# Mutating a nanobody against an archaeal photosystem reaction center subunit H

The surface this nanobody covers is a patch of short strands and loops, where a tyrosine and two isoleucines lie among glutamines, glycines and an aspartate. It belongs to photosystem reaction center subunit H from Archaea, and the sequence may represent just one domain.

Target: MIKMLDEISRFSNMQVYTNQGVQLGTVENVVLDVTNSKVDALYISGTNPILVEDSVNLNVPYRWIQAVGDIIILKYFPGKVALKKETEEKVEEE

Starting nanobody: EVQLVESGGGLVQPGGSLRLSCAASGRTFSIKFMGWFRQAPGQEREFVALIGWRSGRTDYSDSAKGRFTISRDNAKNTVYLQMNSLKPEDTGVYFCAALVPGNGVQLYWGQGTQVTVSS

Computed backbone of the complex, before any changes:
Amino acid sequence: MIKMLDEISRFSNMQVYTNQGVQLGTVENVVLDVTNSKVDALYISGTNPILVEDSVNLNVPYRWIQAVGDIIILKYFPGKVALKKETEEKVEEE
Amino acid sequence: EVQLVESGGGLVQPGGSLRLSCAASGRTFSIKFMGWFRQAPGQEREFVALIGWRSGRTDYSDSAKGRFTISRDNAKNTVYLQMNSLKPEDTGVYFCAALVPGNGVQLYWGQGTQVTVSS
């Protein structure tokens, strides 16, 4: 209980990175599962247009988080990060 | 701007240990965190460990937990990765990364140090 509340207060304004170290966005809000007293998702704003079409805000499921320190590292993010990282010559016009 | 230089890589047998170092130079006063990523041949770069520069909070990838320990020496602007119980799967180039506010939200990266775990 106290541990979960402490983690919720820490998330505000943290930067979020993919497992590859590519910036995704900033935590704006935390989505809670009040029935089970746990964090359900992080609401991410200021998203990186390389990873997120039109820089739309995202809910990222909490289960996708691998590490939380002074930043957040995801263990998973769909598709786009690896594709853009490995296609430097393809970046010229997406 | 910050420059990161890794050292301590090498060839080691399975079950062995290595200690990596990453020294930061340049505008190091405002480092927010440092960490380690690694990349095996033909694979995507992946997270290994991080440490908050002022907070000292650490966290690890699932593959590193229990075997690797990240630590820091703030006076030397250096972060360390103690790697124990090494496996062939740990083979790869290990990159140091740092977050420094003057570069927006982008990470600074070192050149990498090779770790090879083979008998």
């Amino acid at each position: 209980m106290i541990k979960m509340l402490d983690e919720i207060s820490r998330f505000s304004n943290m930067q979020v990175y993919t497992n590859q170290g590519v910036q995704l966005g900033t935590v704006e809000n935390v989505v809670l599962d009040v029935t089970n007293s746990k964090v359900d998702a992080l609401y991410i704003s200021g998203t990186n247009p390389i990873l997120v079409e039109d820089s739309v805000n995202l809910n990222v499921p909490y289960r996708w988080i691998q590490a939380v320190g002074d930043i957040i590292i995801l263990k998973y993010f769909p598709g786009k990060v690896a594709l853009k990282k490995e296609t430097e010559e393809k970046v010229e016009e997406e | 701007e910050v420059q990161l230089v890794e050292s301590g890589g090498g060839l080691v047998q399975p079950g062995g240990s290595l200690r990596l170092s990453c020294a930061a130079s340049g505008r190091t006063f405002s480092i927010k965190f440092m960490g380690w990523f690694r990349q095996a041949p033909g694979q995507e770069r992946e997270f290994v460990a991080l440490i908050g520069w002022r907070s000292g909070r650490t966290d690890y990838s699932d593959s590193a937990k229990g075997r690797f320990t990240i630590s820091r020496d703030n006076a030397k602007n250096t972060v360390y990765l103690q790697m124990n119980s090494l496996k062939p799967e740990d083979t790869g180039v290990y990159f140091c990364a740092a977050l420094v506010p003057g570069n927006g939200v982008q990470l600074y990266w070192g050149q990498g140090t090779q770790v090879t775990v083979s008998s």

Numbering runs sequentially along each chain, without an antibody scheme. All structures and effects here come from computation, and none was measured in an experiment.

Initially, the nanobody's framework residues F37, E44, R45 and F47 meet the target's N19–G21 loop. CDR1 and CDR2 cover target residues A67 to I73, while CDR3 lies over the target's Q15, Y17 and Q23. Each round mutates the baseline, the best design so far.

## Round 1: G52R

Computed binding drops sharply. The CDR2 glycine only grazes the target's D70, and with arginine the nanobody cannot be placed reliably. Although the charges are complementary, there may be no room for such a long side chain.

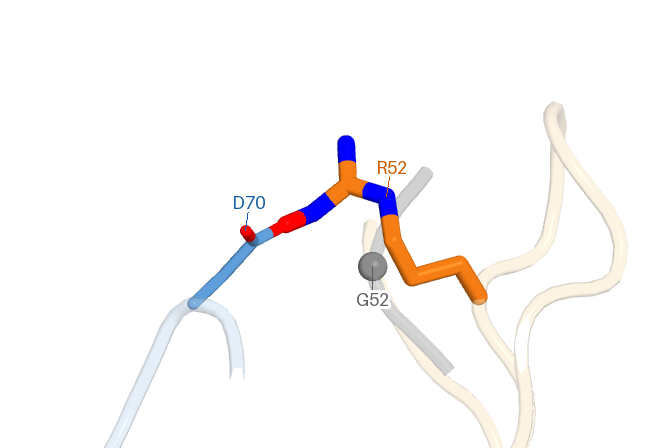
G52R beside target D70, with the old side chain gray, the new one orange and target residues blue. The close-ups each come from a single predicted structure, whose polar contacts are dashed; the text goes by what most predictions agree on, which may be fewer bonds.

## Round 2: D59E+L99K

The modelled interface improves, and this becomes the baseline. In CDR2, D59 touched target A67 and hydrogen-bonded to the backbone of V68. The longer glutamate reaches the backbone of target G69, D70 and I71. In CDR3, K99 brushes target Y17 much as leucine did. The nanobody's F33 gains contact with Y17, and its L50 with I71. The new hydrogen bonds may help, but neither mutation is tested alone.

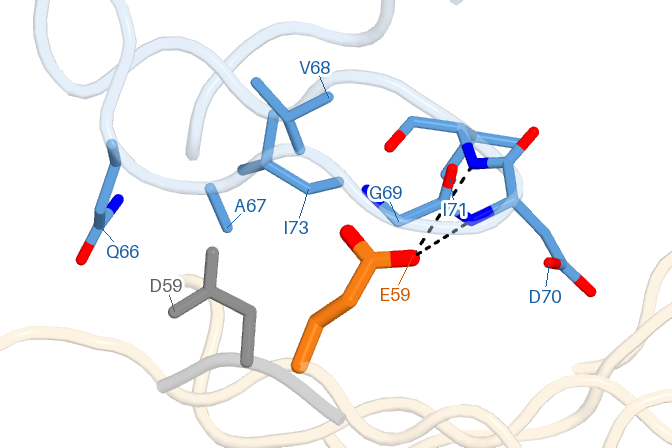
D59E with target Q66 through I71, and I73.

## Round 3: L50I+G52P

This pair brings a predicted loss. In CDR2, I50 keeps leucine's contact with target I71, and P52 presses against target D70. However, the salt bridge from the nanobody's R57 to D70 disappears, as do E59's hydrogen bonds to target G69 and D70. Either mutation could be disturbing the loop.

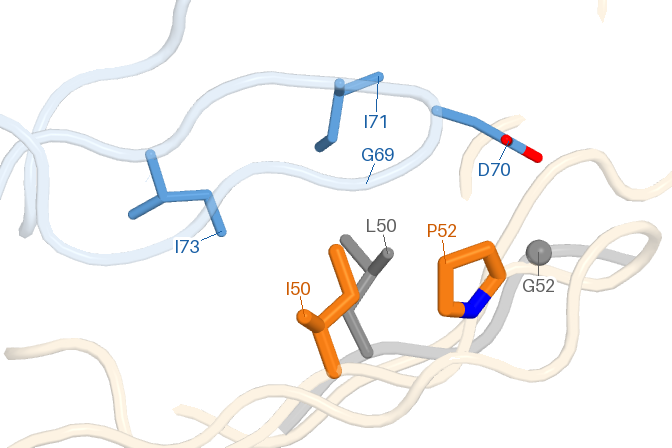
L50I+G52P near target G69, D70, I71 and I73.

## Round 4: L107Q

The variant is far inferior by the score. CDR3's leucine rests on target Y17 and G21, whereas glutamine yields no dependable binding arrangement. A polar amide probably suits this ring and bare backbone poorly.

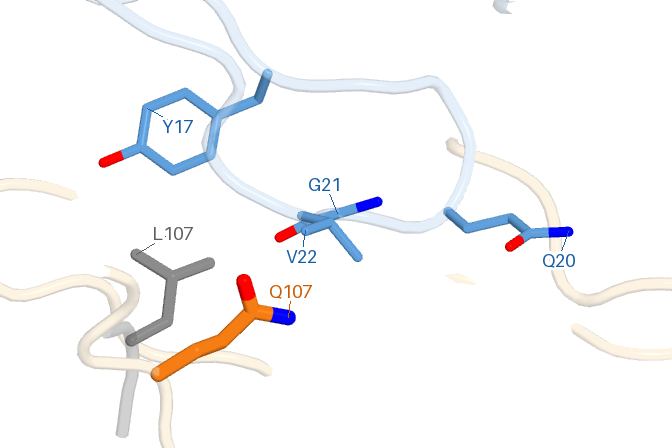
L107Q with target Y17, Q20, G21 and V22.

## Round 5: Q106K

This is predicted to be harmless, though no better, so the baseline stays. Neither glutamine nor lysine at this CDR3 position makes lasting contact with the target.

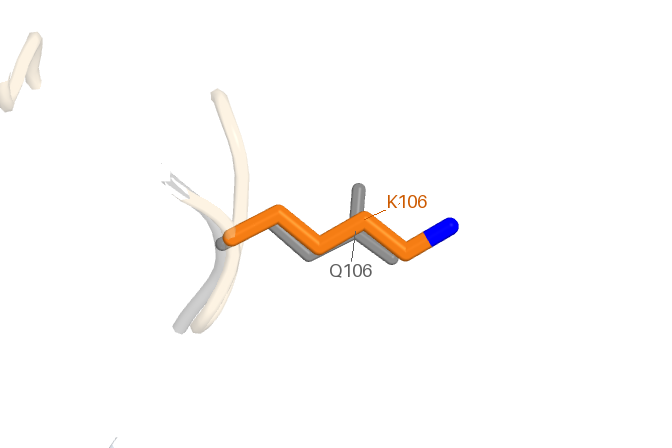
Q106K, with no target residue near enough to draw.

## Round 6: L107F

Computed binding holds level. Phenylalanine covers target Y17 and G21 as leucine does, while the nanobody's W109 loses touch with G21. The site seems to accept either nonpolar side chain, and leucine is kept.

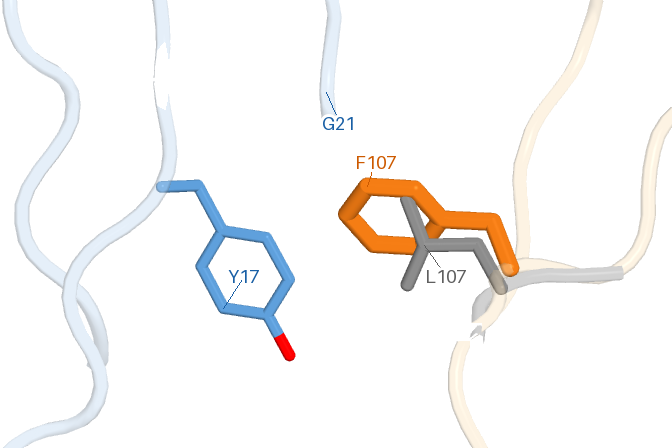
L107F next to target Y17 and G21.

## Round 7: E59W

The modelled interface deteriorates badly, leaving no trustworthy placement. Tryptophan cannot reproduce glutamate's hydrogen bonds to the backbone of target G69–I71, which this baseline may depend on.

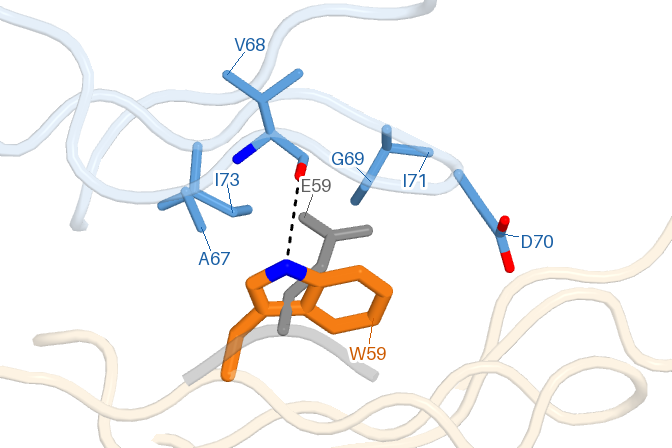
E59W with target A67 through I71, and I73.

## Round 8: G52T+Q106K

A large predicted loss follows. T52 leans on target D70 and the nanobody shifts, breaking the S55 hydrogen bond and R57 salt bridge to that aspartate. K106 still makes no stable contact. Since Q106K alone was neutral, threonine is the likely cause.

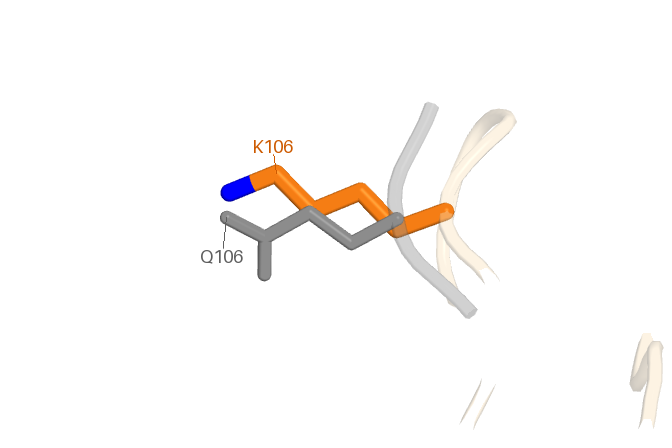
Q106K, with no target residues in drawing range.

## Round 9: F33K+E59D

Computed binding falls steeply, and the complex has no reliable arrangement. Lysine replaces the CDR1 ring that spans target Y17 and I71, while aspartate shortens the side chain reaching the target's backbone. The starting design tolerated D59, so F33K is the stronger suspect, though it is not isolated.

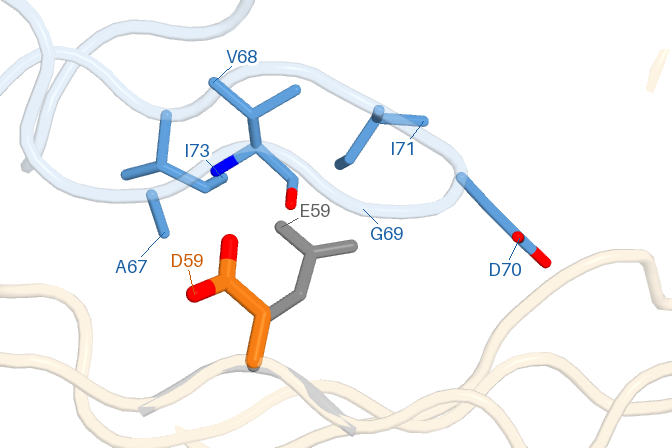
E59D overlaid on the earlier design's pose, with target A67 through I71, and I73.

## Round 10: G52H

Histidine is predicted to be very harmful. It presses on target D70, which glycine only skimmed. The nanobody's S55 loses its bond to D70, while F33 and L50 lose target Y17 and I71, respectively. Every replacement of G52 has accompanied a predicted loss, suggesting a need for glycine's small size or flexibility.

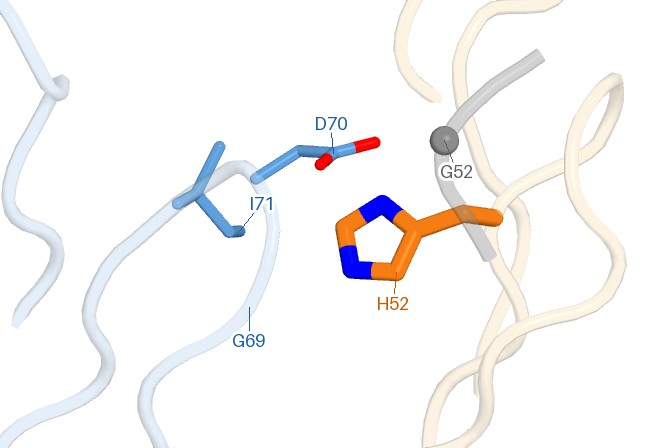
G52H beside target G69, D70 and I71.

## Round 11: L107Y

By the score this is much inferior, and no convincing complex emerges. Tyrosine differs from the tolerated phenylalanine only by a hydroxyl. As with glutamine, a polar group seems unwelcome over target Y17 and G21.

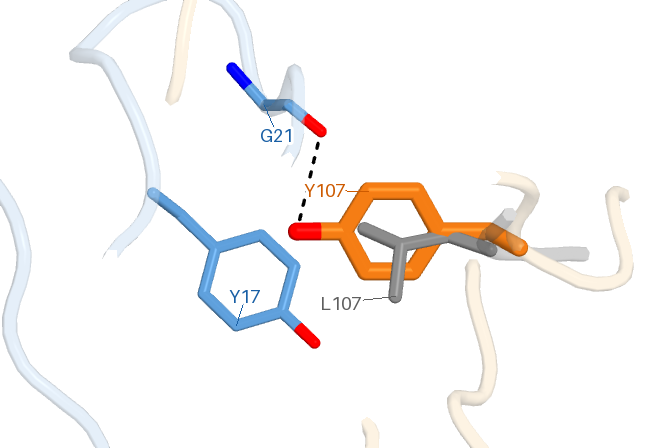
L107Y with target Y17 and G21.

## Round 12: E59D+V105F

Computed binding goes up, making this the new baseline. D59 gives up glutamate's backbone hydrogen bonds and rests against target A67. In CDR3, valine touched only target Q23, but phenylalanine also reaches T47, N48 and P49. The nanobody's K99 gains a hydrogen bond to Q23. The ring's wider coverage is a plausible explanation, although the two mutations are not separated.

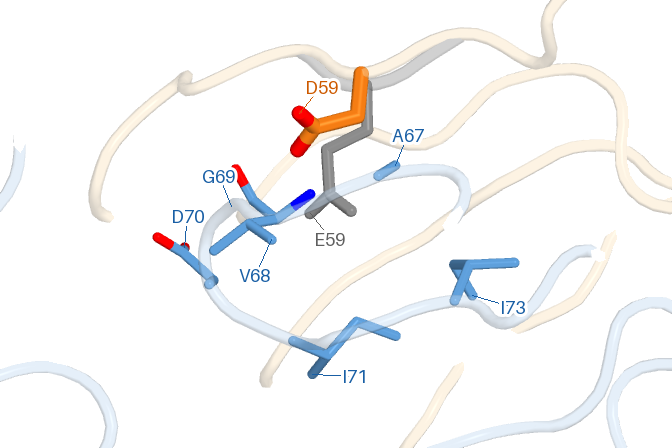
E59D alongside target A67 through I71, and I73.

## Round 13: D59W

The modelled interface is about as good as before, and the baseline stands. Tryptophan extends from target A67 to G69, D70 and I71, while the nanobody's R45 loses its hydrogen bond to target Q20. The same residue fared badly in round 7, so perhaps F105 now makes the design less dependent on position 59.

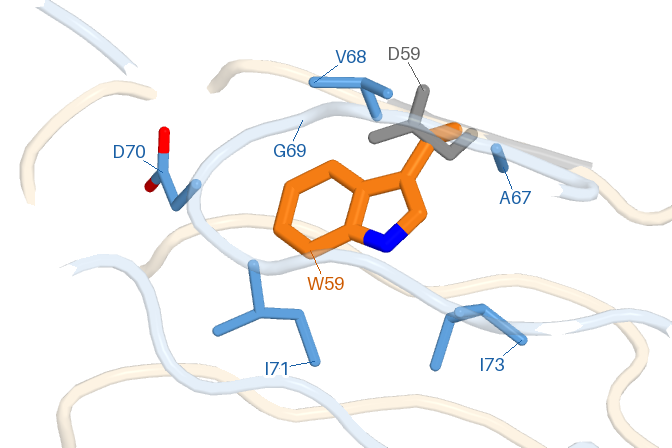
D59W with target A67 through I71, and I73.

## Round 14: D59V

Valine brings a predicted gain and joins the baseline. It touches target V68 as well as A67, and the nanobody's F47 picks up target Q66. Hydrogen bonds from R45 to target Q20 and from F47's backbone to N19 drop out. A compact nonpolar group plausibly suits this spot better than an aspartate with no hydrogen-bond partner.

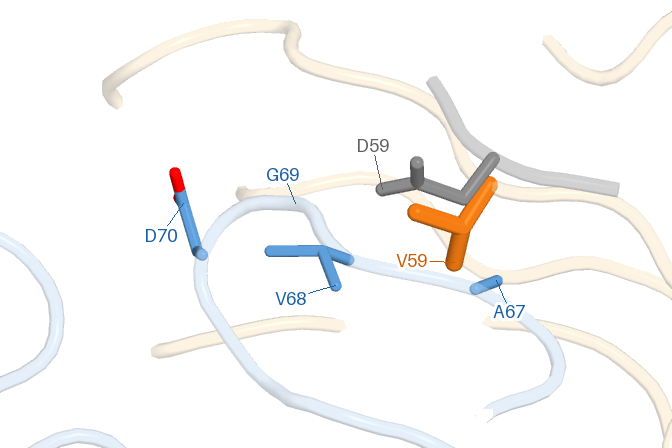
D59V beside target A67, V68, G69 and D70.

## Round 15: K32F+G104K

Computed binding hardly moves, and neither mutation is kept. In CDR1, F32 reaches target I71 where lysine had no regular contact. In CDR3, K104 only skims target Q23, as glycine did. An added contact does not guarantee a predicted gain.

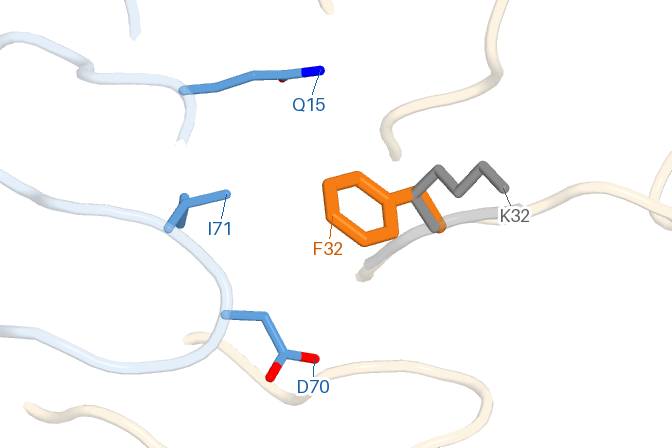
K32F near target Q15, D70 and I71.

## Round 16: K99W+F105L

The predicted loss is severe, with no credible placement of the nanobody. Tryptophan adds bulk where lysine lightly touched target Q15, Y17 and Q23. Leucine removes the ring covering target Q23 and T47–P49. Crowding, lost coverage or both could be responsible.

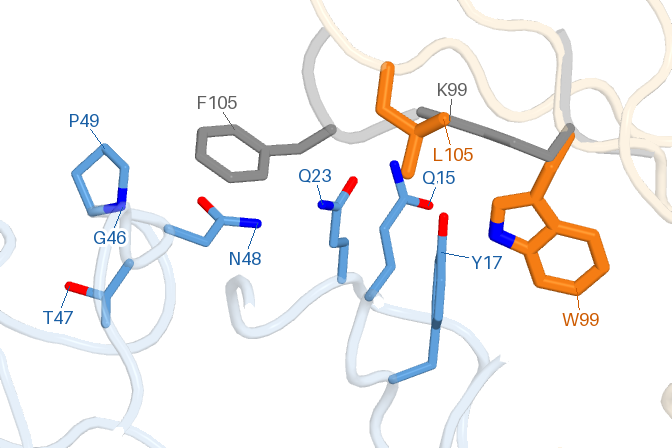
K99W+F105L overlaid on the earlier design's pose, with target Q15, Y17, Q23 and G46 through P49.

## Round 17: L50K+K99F

Computed binding goes down heavily, and the modelled complex is uncertain. L50K puts a charge where leucine met target I71 and I73, and K99F introduces a rigid ring near target Y17. Both are plausible liabilities, and their effects cannot be told apart.

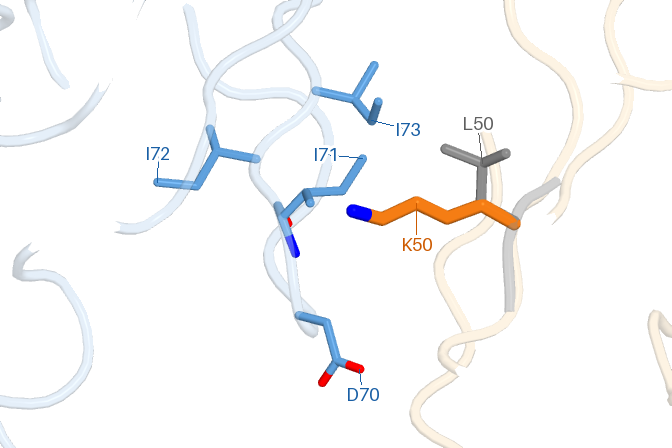
L50K overlaid on the earlier design's pose, with target D70 through I73.

## Round 18: F33H+F105N

The modelled interface deteriorates greatly. H33 keeps phenylalanine's contacts with target Y17 and I71 and adds a hydrogen bond to Y17. N105 retains target Q23 but loses T47–P49. That lost coverage may explain the result, though a more polar ring at 33 could contribute.

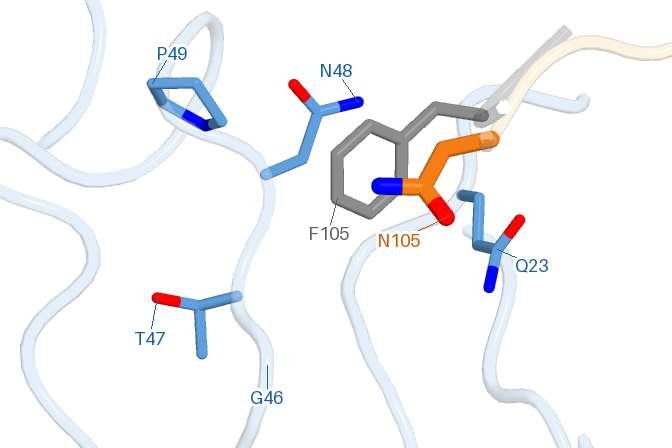
F105N with target Q23 and G46 through P49.

## The final design

The best design comes from round 14. It carries D59V+L99K+V105F and is far superior to the start by the score, with a confidently predicted interface.

Final nanobody: EVQLVESGGGLVQPGGSLRLSCAASGRTFSIKFMGWFRQAPGQEREFVALIGWRSGRTVYSDSAKGRFTISRDNAKNTVYLQMNSLKPEDTGVYFCAAKVPGNGFQLYWGQGTQVTVSS

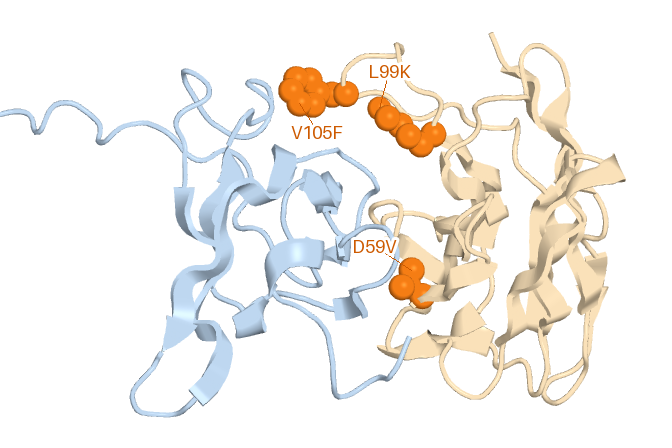
The final complex, with the target pale blue, the nanobody pale orange and side chains that differ from the start as orange spheres.

## What this target wants from a binder

The predictions favor nonpolar coverage: the nanobody's F33 across target Y17 and I71, L50 against I71 and I73, and leucine or phenylalanine at 107 over Y17 and G21. They also favor F105 reaching the target's T47–P49 loop and, alongside it, a compact valine at 59 against target A67 and V68. The evidence for nanobody positions 33, 50 and 105 comes only from paired mutations.

Polar contacts complete the modelled interface. The nanobody's S55 and R57 hold target D70, with glycine preferred nearby at 52. Its framework residues F37, E44 and F47 engage the target's N19–G21 loop, and D62 bonds to target Q66, though none of these was varied.

In the nanobody, the predictions argue against replacing G52 or putting polar groups at 107. More tentatively, they disfavor charge at 33 or 50, aromatic bulk at 99 and smaller side chains at 105.